User: The target is the flagellar protein FliT from Gammaproteobacteria, and the binder is a nanobody.

Target sequence: MPNAADRYQQLQLITLGEQLTEALRAKDWERVGQVDLQVRRCLAELATVESPSPELQKLKTQLHELYARVLPAYANACEQLRQLLINHMDYAEGRSAYLRTDLLQGER

Starting nanobody: DVQLVESGGGLVQPGGSLRLSCAASGFTSSFYNMGWFRQAPGKEREFIGAINWLLGSTRYAISERGRFTISRDNSKNTLYLQMNSLRPEDTAVYYCAATDNLMFIFGSDDWYDYWGQGTLVTVSS

A model of the two together, with the target as the first chain:
């Protein structure tokens, strides 16, 4: 029976794409990272397929467009979380003002 | 050719209910998504919700509070919008739209390639 594997791969991509976009809508960044790993693994396996159907190729293209569209928002959210962690560390140590001043004087 | 035909619009009293239908034809792909939009006079077109036709999963605009329900009938290739507890501010032209793009769940009208002509819903006493 032709292309049963192709149809399974299509369903995988549709399901993962929906999970990724829903996690992005919910700003569930941990879930975004989990689904992203699954999507990239799935796409890597698909890169070895010699004759993907037109539907499968369209889904791959749409996932690429999804990443291009929303990747800046994800990267921005990760940077915001990184800044929050740095601020918490600085506040907990009670040294943030003096440490920053020392670094700026040393590097100017 | 892909065609979408809405029906079921009309005049309804505040607090009433109405069910809109969208008959779809001409799709050759097994993967597509359908959604509902509305446009009140003088306002921008507003996303209501959408359904992934293959998976059956639905998504709604964050502003919806469960008064509207999207469903489908695969055997009739028909999309439905059930509207309950209608208010005068729900008065609008309601549009059915379709696409084969995964971005449909973000609710932007530029992801939808096919549009119906719309059906008018008026909520007034």
């Amino acid at each position: 029976m032709p292309n049963a594997a192709d149809r399974y791969q299509q369903l995988q991509l549709i399901t993962l794409g929906e999970q990724l976009t829903e996690a992005l809508r919910a700003k569930d960044w941990e879930r975004v990272g989990q689904v992203d790993l699954q999507v990239r693994r799935c796409l890597a396996e698909l890169a070895t397929v010699e004759s993907p159907s037109p539907e499968l190729q369209k889904l791959k293209t749409q996932l690429h467009e999804l990443y291009a569209r929303v990747l800046p928002a994800y990267a921005n959210a990760c940077e915001q979380l990184r800044q929050l962690l740095i601020n918490h560390m600085d506040y907990a140590e009670g040294r943030s003002a003096y440490l920053r001043t020392d670094l700026l004087q040393g590097e100017r | 050719d892909v065609q979408l035909v809405e029906s079921g619009g009309g005049l309804v009293q505040p607090g009433g209910s109405l069910r809109l239908s969208c008959a779809a034809s001409g799709f050759t792909s097994s993967f597509y998504n359908m959604g509902w939009f509305r446009q009140a006079p003088g306002k921008e077109r507003e996303f209501i919700g959408a359904i992934n036709w293959l998976l059956g999963s639905t998504r709604y605009a964050i502003s919806e509070r469960g008064r509207f329900t999207i469903s489908r009938d695969n055997s009739k290739n028909t999309l439905y919008l059930q509207m309950n507890s209608l208010r005068p501010e729900d008065t609008a032209v309601y549009y059915c739209a379709a696409t084969d793009n995964l971005m449909f769940i973000f609710g932007s009208d530029d992801w939808y390639d096919y549009w119906g002509q719309g059906t008018l819903v008026t909520v007034s006493s």

How does this design sit on FliT?

Model: All the structures and binding effects here are predicted, not measured. Numbering runs sequentially along each chain, without an antibody scheme.

The nanobody meets a helical surface with all three CDR loops. In CDR1, F31 rests on FliT's L59. CDR2 covers the target's I14 and makes polar contacts with its E18 and E22. CDR3 stretches from FliT's K58 to R69 and reaches across to its T21 and R25. Each mutant is compared with the parent, meaning the best design so far.

User: What does F104I do in CDR3?

Model: It ranks higher and becomes the parent. The phenylalanine only grazes FliT's E18, while isoleucine brushes its T21 and L66. Such light contacts explain little, though a compact, branched side chain may suit the loop better.

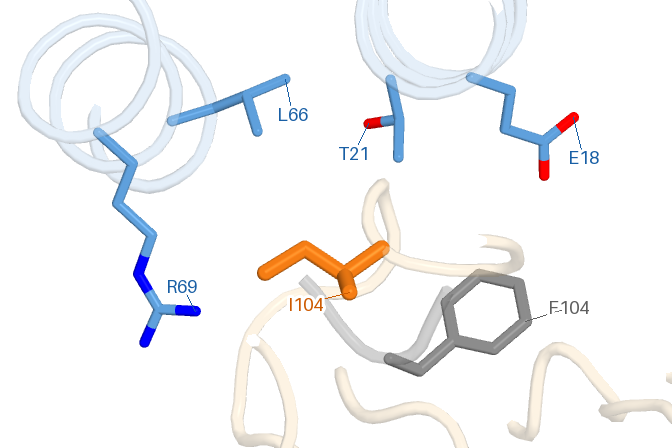
F104I near FliT's E18, T21, L66 and R69, with the old side chain gray, the new one orange and target residues blue. Each close-up shows one of several predicted models, with close polar atoms joined by dashes; only those that persist from model to model count as bonds in the text.

User: And L54V, in CDR2?

Model: This mutant ranks higher too, so the edit stays. Leucine hardly meets FliT's I14, whereas valine sits against it. The binder's F31, R59 and I105 also gain packing with the target's I14, E18 and R25, respectively, suggesting that the shorter side chain lets the nanobody settle more snugly.

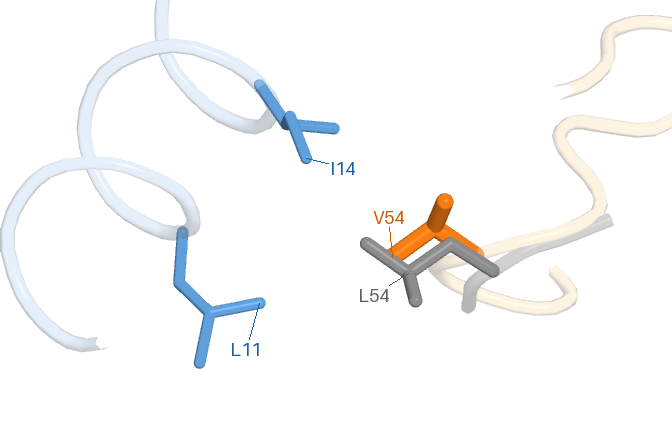
L54V beside FliT's L11 and I14, with the old binder laid onto the new pose.

User: How does N101D fare in CDR3?

Model: It ranks far lower and is dropped. Both side chains lie against FliT's Q62, but aspartate brings a negative charge close to the target's E65, making repulsion a likely cause. Losses elsewhere include the salt bridge from the binder's R59 to FliT's E18.

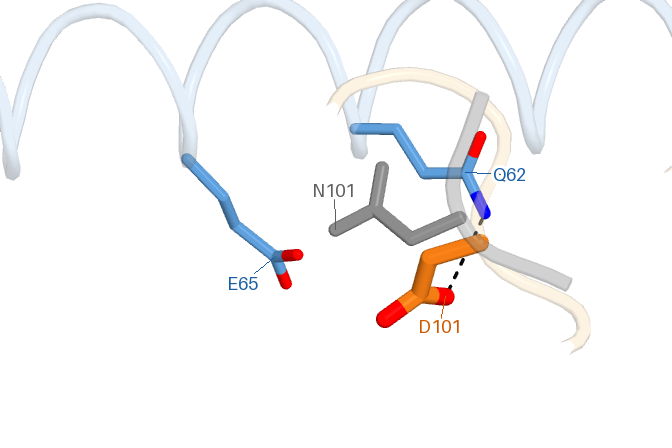
N101D with FliT's Q62 and E65.

User: What about R59N in CDR2?

Model: The mutant ranks lower, so R59 remains. Arginine lies along FliT's E18 and E22 and forms salt bridges with both. Short, neutral asparagine only skims them, so this acidic patch appears to favor reach and positive charge.

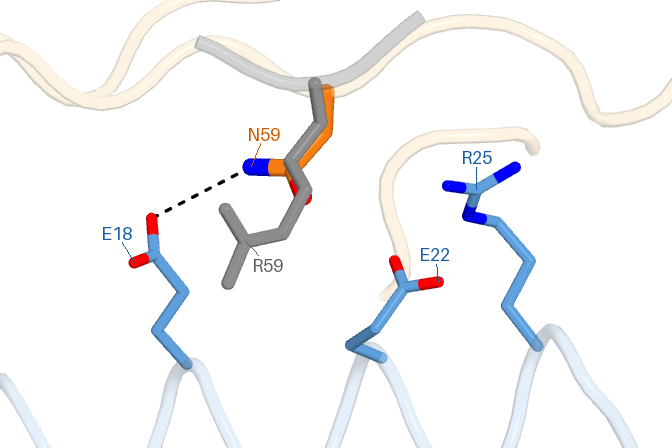
R59N with FliT's E18, E22 and R25.

User: What happens with F31G?

Model: Glycine ranks lower, and the parent stands. The ring contacts FliT's I14, E55 and L59, while glycine makes no lasting contact. The binder's D100 also loses its salt bridge to the target's K58, and new hydrogen bonds elsewhere apparently fail to compensate.

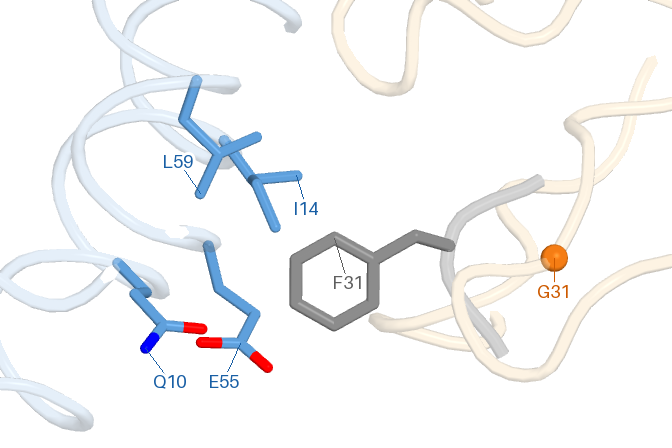
F31G with FliT's Q10, I14, E55 and L59.

User: How does I104L compare?

Model: It ranks lower, leaving isoleucine in place. In the current parent, the backbone of I104 hydrogen-bonds to FliT's T21; leucine loses that bond and makes only glancing contact. Isoleucine branches next to the backbone, which may position the loop better than either leucine or phenylalanine does.

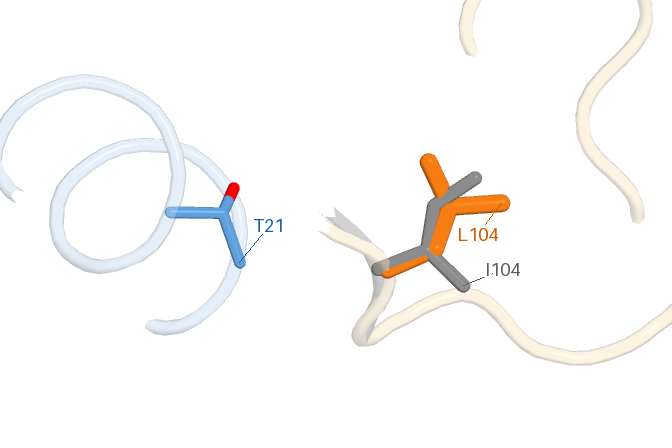
I104L beside FliT's T21.

User: And its neighbor, M103L?

Model: That ranks far lower and is set aside. Methionine reaches between helices, among FliT's L13, G17, L59, Q62, L63 and L66. Leucine loses L13, L59 and L66 from that set. It is also hydrophobic, but its shorter, forked shape probably fits this pocket poorly.

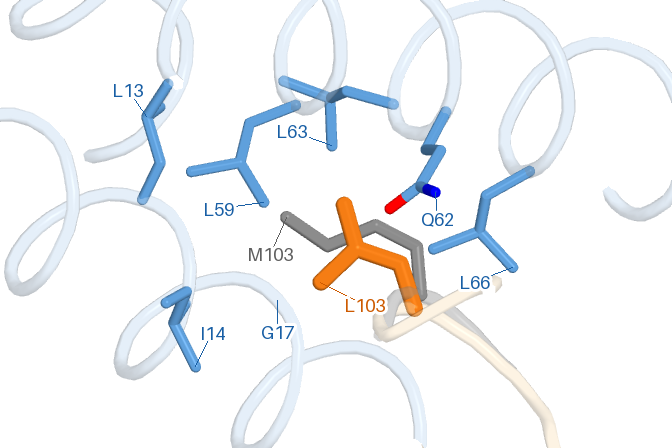
M103L among FliT's L13, G17, L59, Q62, L63 and L66.

User: What does F31N give?

Model: A mutant that ranks higher and takes over as parent. It trades the ring's contacts with FliT's I14, E55 and L59 for hydrogen bonds to the target's R7 and Q10. Those bonds, which glycine has no side chain to make, seem to outweigh the lost packing.

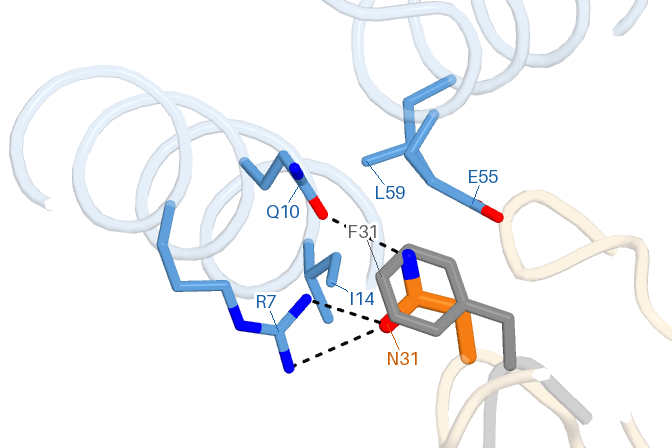
F31N with FliT's R7, Q10, I14, E55 and L59.

User: How about L102M in CDR3?

Model: Methionine ranks higher and is carried forward. Both residues nestle against FliT's I14 and L59 and bond to its Q62 through the backbone. The binder's N52 gains a hydrogen bond to the target's E18, so the flexible chain may ease the surrounding fit, though its own contacts give no clear reason.

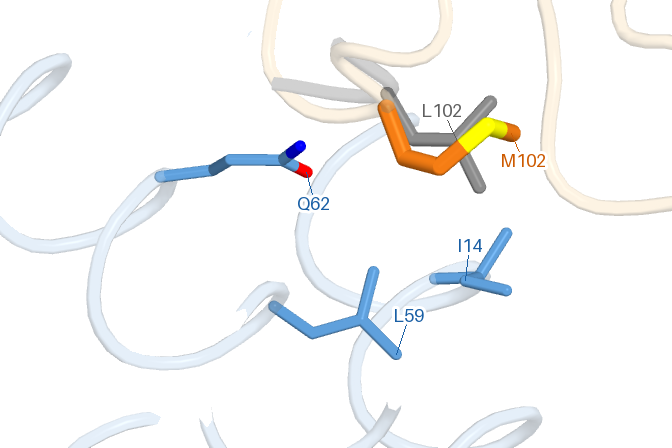
L102M with FliT's I14, L59 and Q62.

User: And M102W at the same position?

Model: It ranks far lower, so methionine stays. Tryptophan adds a hydrogen bond to FliT's Q62 and meets its G17, but leaves its I14. The binder's M103, I105 and W111 lose packing with the target's L59, T21 and L66, respectively. The bulky ring probably unseats its CDR3 neighbors.

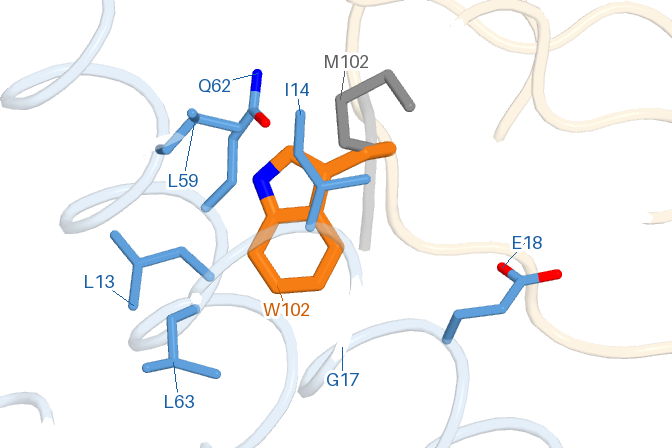
M102W with FliT's I14, G17, L59 and Q62.

User: What is the effect of V54E?

Model: Glutamate ranks lower than valine and is not kept. It reaches FliT's L11 and forms a salt bridge with its R7, but gives up its I14. The binder's N52 and L55 also lose contacts with the target's E18. The charge pair seems worth less than the hydrophobic fit it replaces.

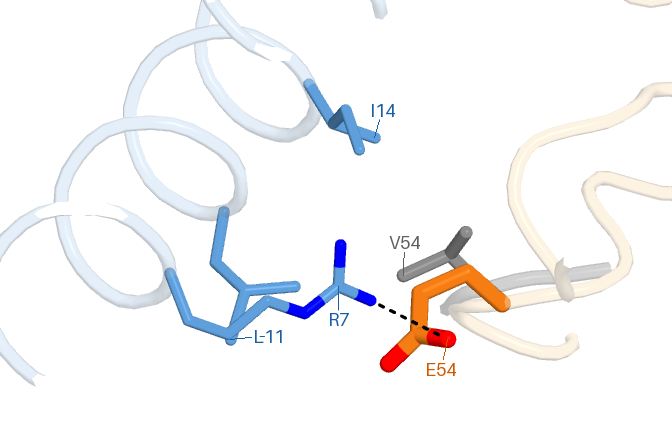
V54E with FliT's R7, L11 and I14.

User: Where does M103N land?

Model: It ranks lower, and M103 is retained. Asparagine still meets FliT's L63 and L66 but loses its L13, L59 and Q62. A short polar group is a poor match for this greasy pocket, although leucine's larger drop suggests that shape matters as well as polarity.

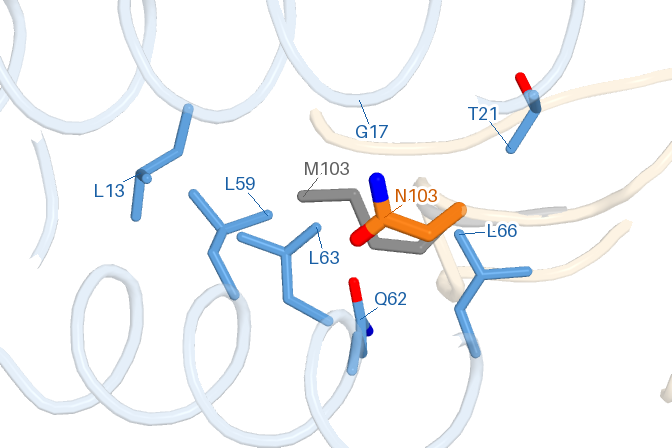
M103N among FliT's L13, L59, Q62, L63 and L66.

User: What about F106W in CDR3?

Model: The two rank about level, so the parent is unchanged. Either ring only brushes FliT's R25, and the extra aromatic surface finds no new partner.

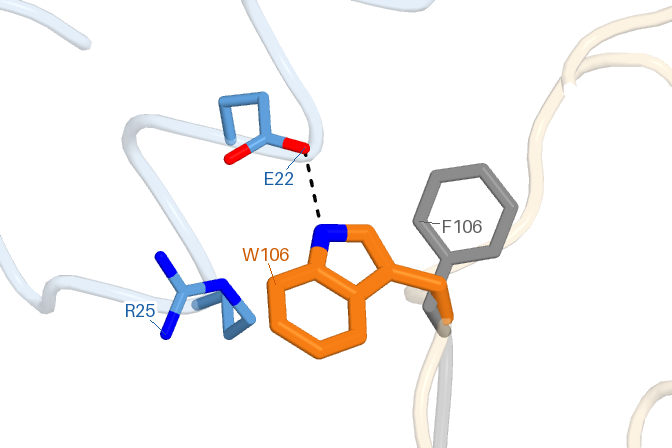
F106W near FliT's E22 and R25.

User: And D100P, in the same loop?

Model: This one ranks far lower and is discarded. Aspartate forms a salt bridge with FliT's K58 and a backbone hydrogen bond with its Q62, while proline holds no stable contact. Proline removes the charge and restricts the backbone, and either could contribute. The binder's R59 also loses its salt bridge to the target's E18.

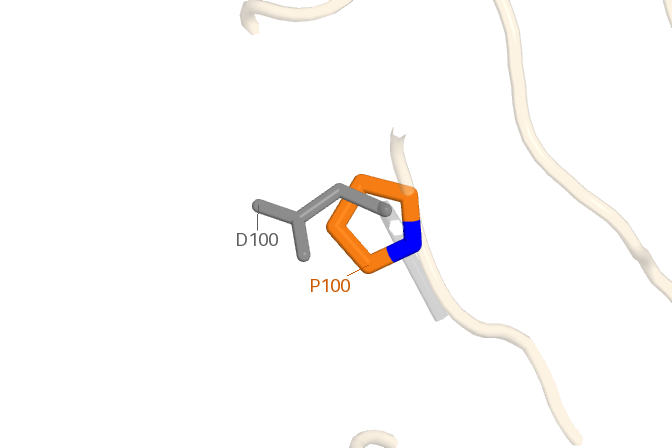
D100P, with the old binder laid onto the new pose and no target residue close enough to draw.

User: How does W111I do, further along CDR3?

Model: Its rank is essentially unchanged, and W111 stays. Tryptophan leans on FliT's L66 and R69, whereas isoleucine makes no persistent contact. The salt bridge from the binder's D110 to R69 disappears too, so this part of the interface may contribute little.

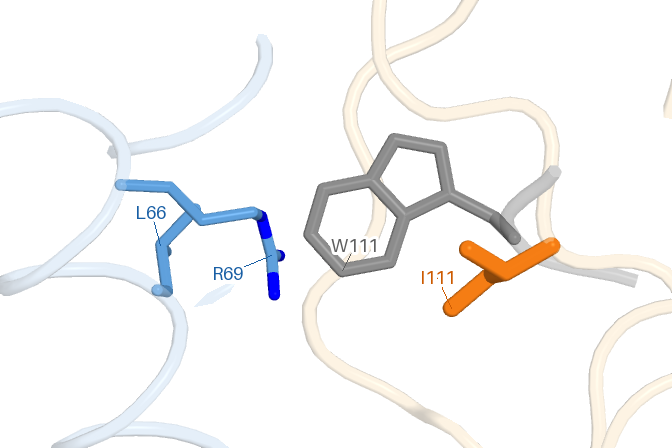
W111I with FliT's L66 and R69.

User: What does N101S do?

Model: Serine ranks lower, so the parent keeps asparagine. Both lie against FliT's Q62, and the contacts don't explain the difference. Because serine is neutral, charge repulsion cannot be the whole story at this position.

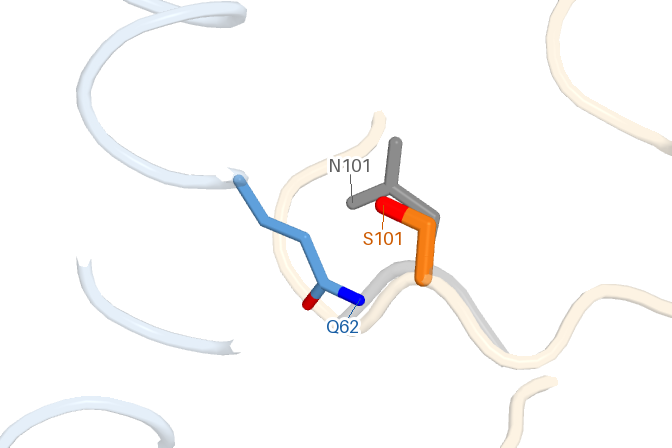
N101S beside FliT's Q62.

User: And N31R?

Model: It ranks far lower and is left behind. Asparagine's hydrogen bonds to FliT's R7 and Q10 give way to faint contacts with the target's Q10, E55 and L59, and contacts shift in the other loops. Arginine may be too long to make those bonds, and its charge is a poor match for R7.

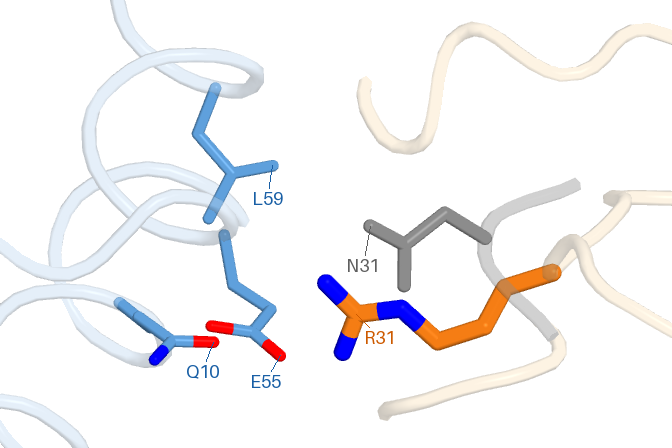
N31R near FliT's Q10, E55 and L59, with the old binder laid onto the new pose.

User: How does F106P fare?

Model: Proline ranks higher and joins the parent. It sits against FliT's R25, which phenylalanine and tryptophan only graze. Its small, rigid ring may shape the loop to fit against that arginine.

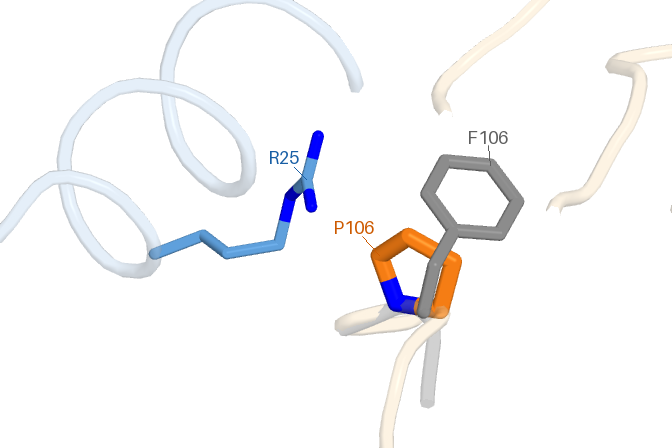
F106P beside FliT's R25.

User: Which design is best overall?

Model: The one carrying F31N/L54V/L102M/F104I/F106P. It ranks far higher than the start, and its interface is predicted with confidence.

Final nanobody: DVQLVESGGGLVQPGGSLRLSCAASGFTSSNYNMGWFRQAPGKEREFIGAINWVLGSTRYAISERGRFTISRDNSKNTLYLQMNSLRPEDTAVYYCAATDNMMIIPGSDDWYDYWGQGTLVTVSS

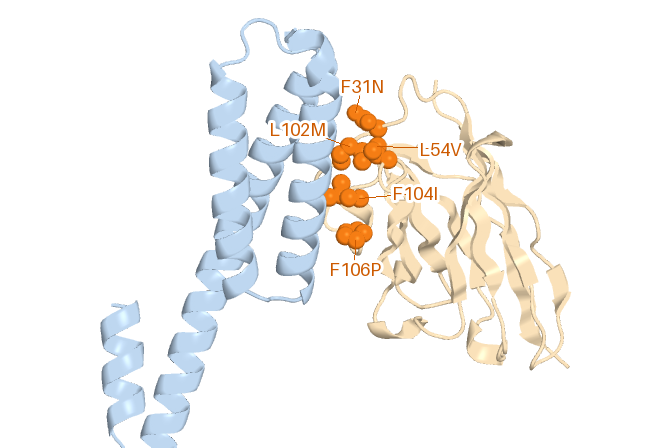
The whole final complex, with FliT pale blue, the nanobody pale orange and side chains that differ from the start as orange spheres.

User: So what does FliT want from a binder?

Model: The predictions favor a closely fitted hydrophobic center with polar contacts around it. In CDR3, that means flexible methionines at 102 and 103 against FliT's I14 and leucine-rich pocket, isoleucine at 104 beside its T21, and proline at 106 against its R25. In CDR2, a small hydrophobic valine at 54 also covers the target's I14.

Around that center, they favor the binder's acidic D100 opposite FliT's K58 and its basic R59 opposite FliT's E18 and E22. Neutral asparagines suit binder positions 31 and 101, facing the target's R7 and Q10, and its Q62, respectively. Binder position 111 appears more forgiving.

They disfavor a bulky ring at 102, shorter side chains at 59 or 103, leucine at 104, negative charge at 54 or 101, proline at 100, and glycine or arginine at 31.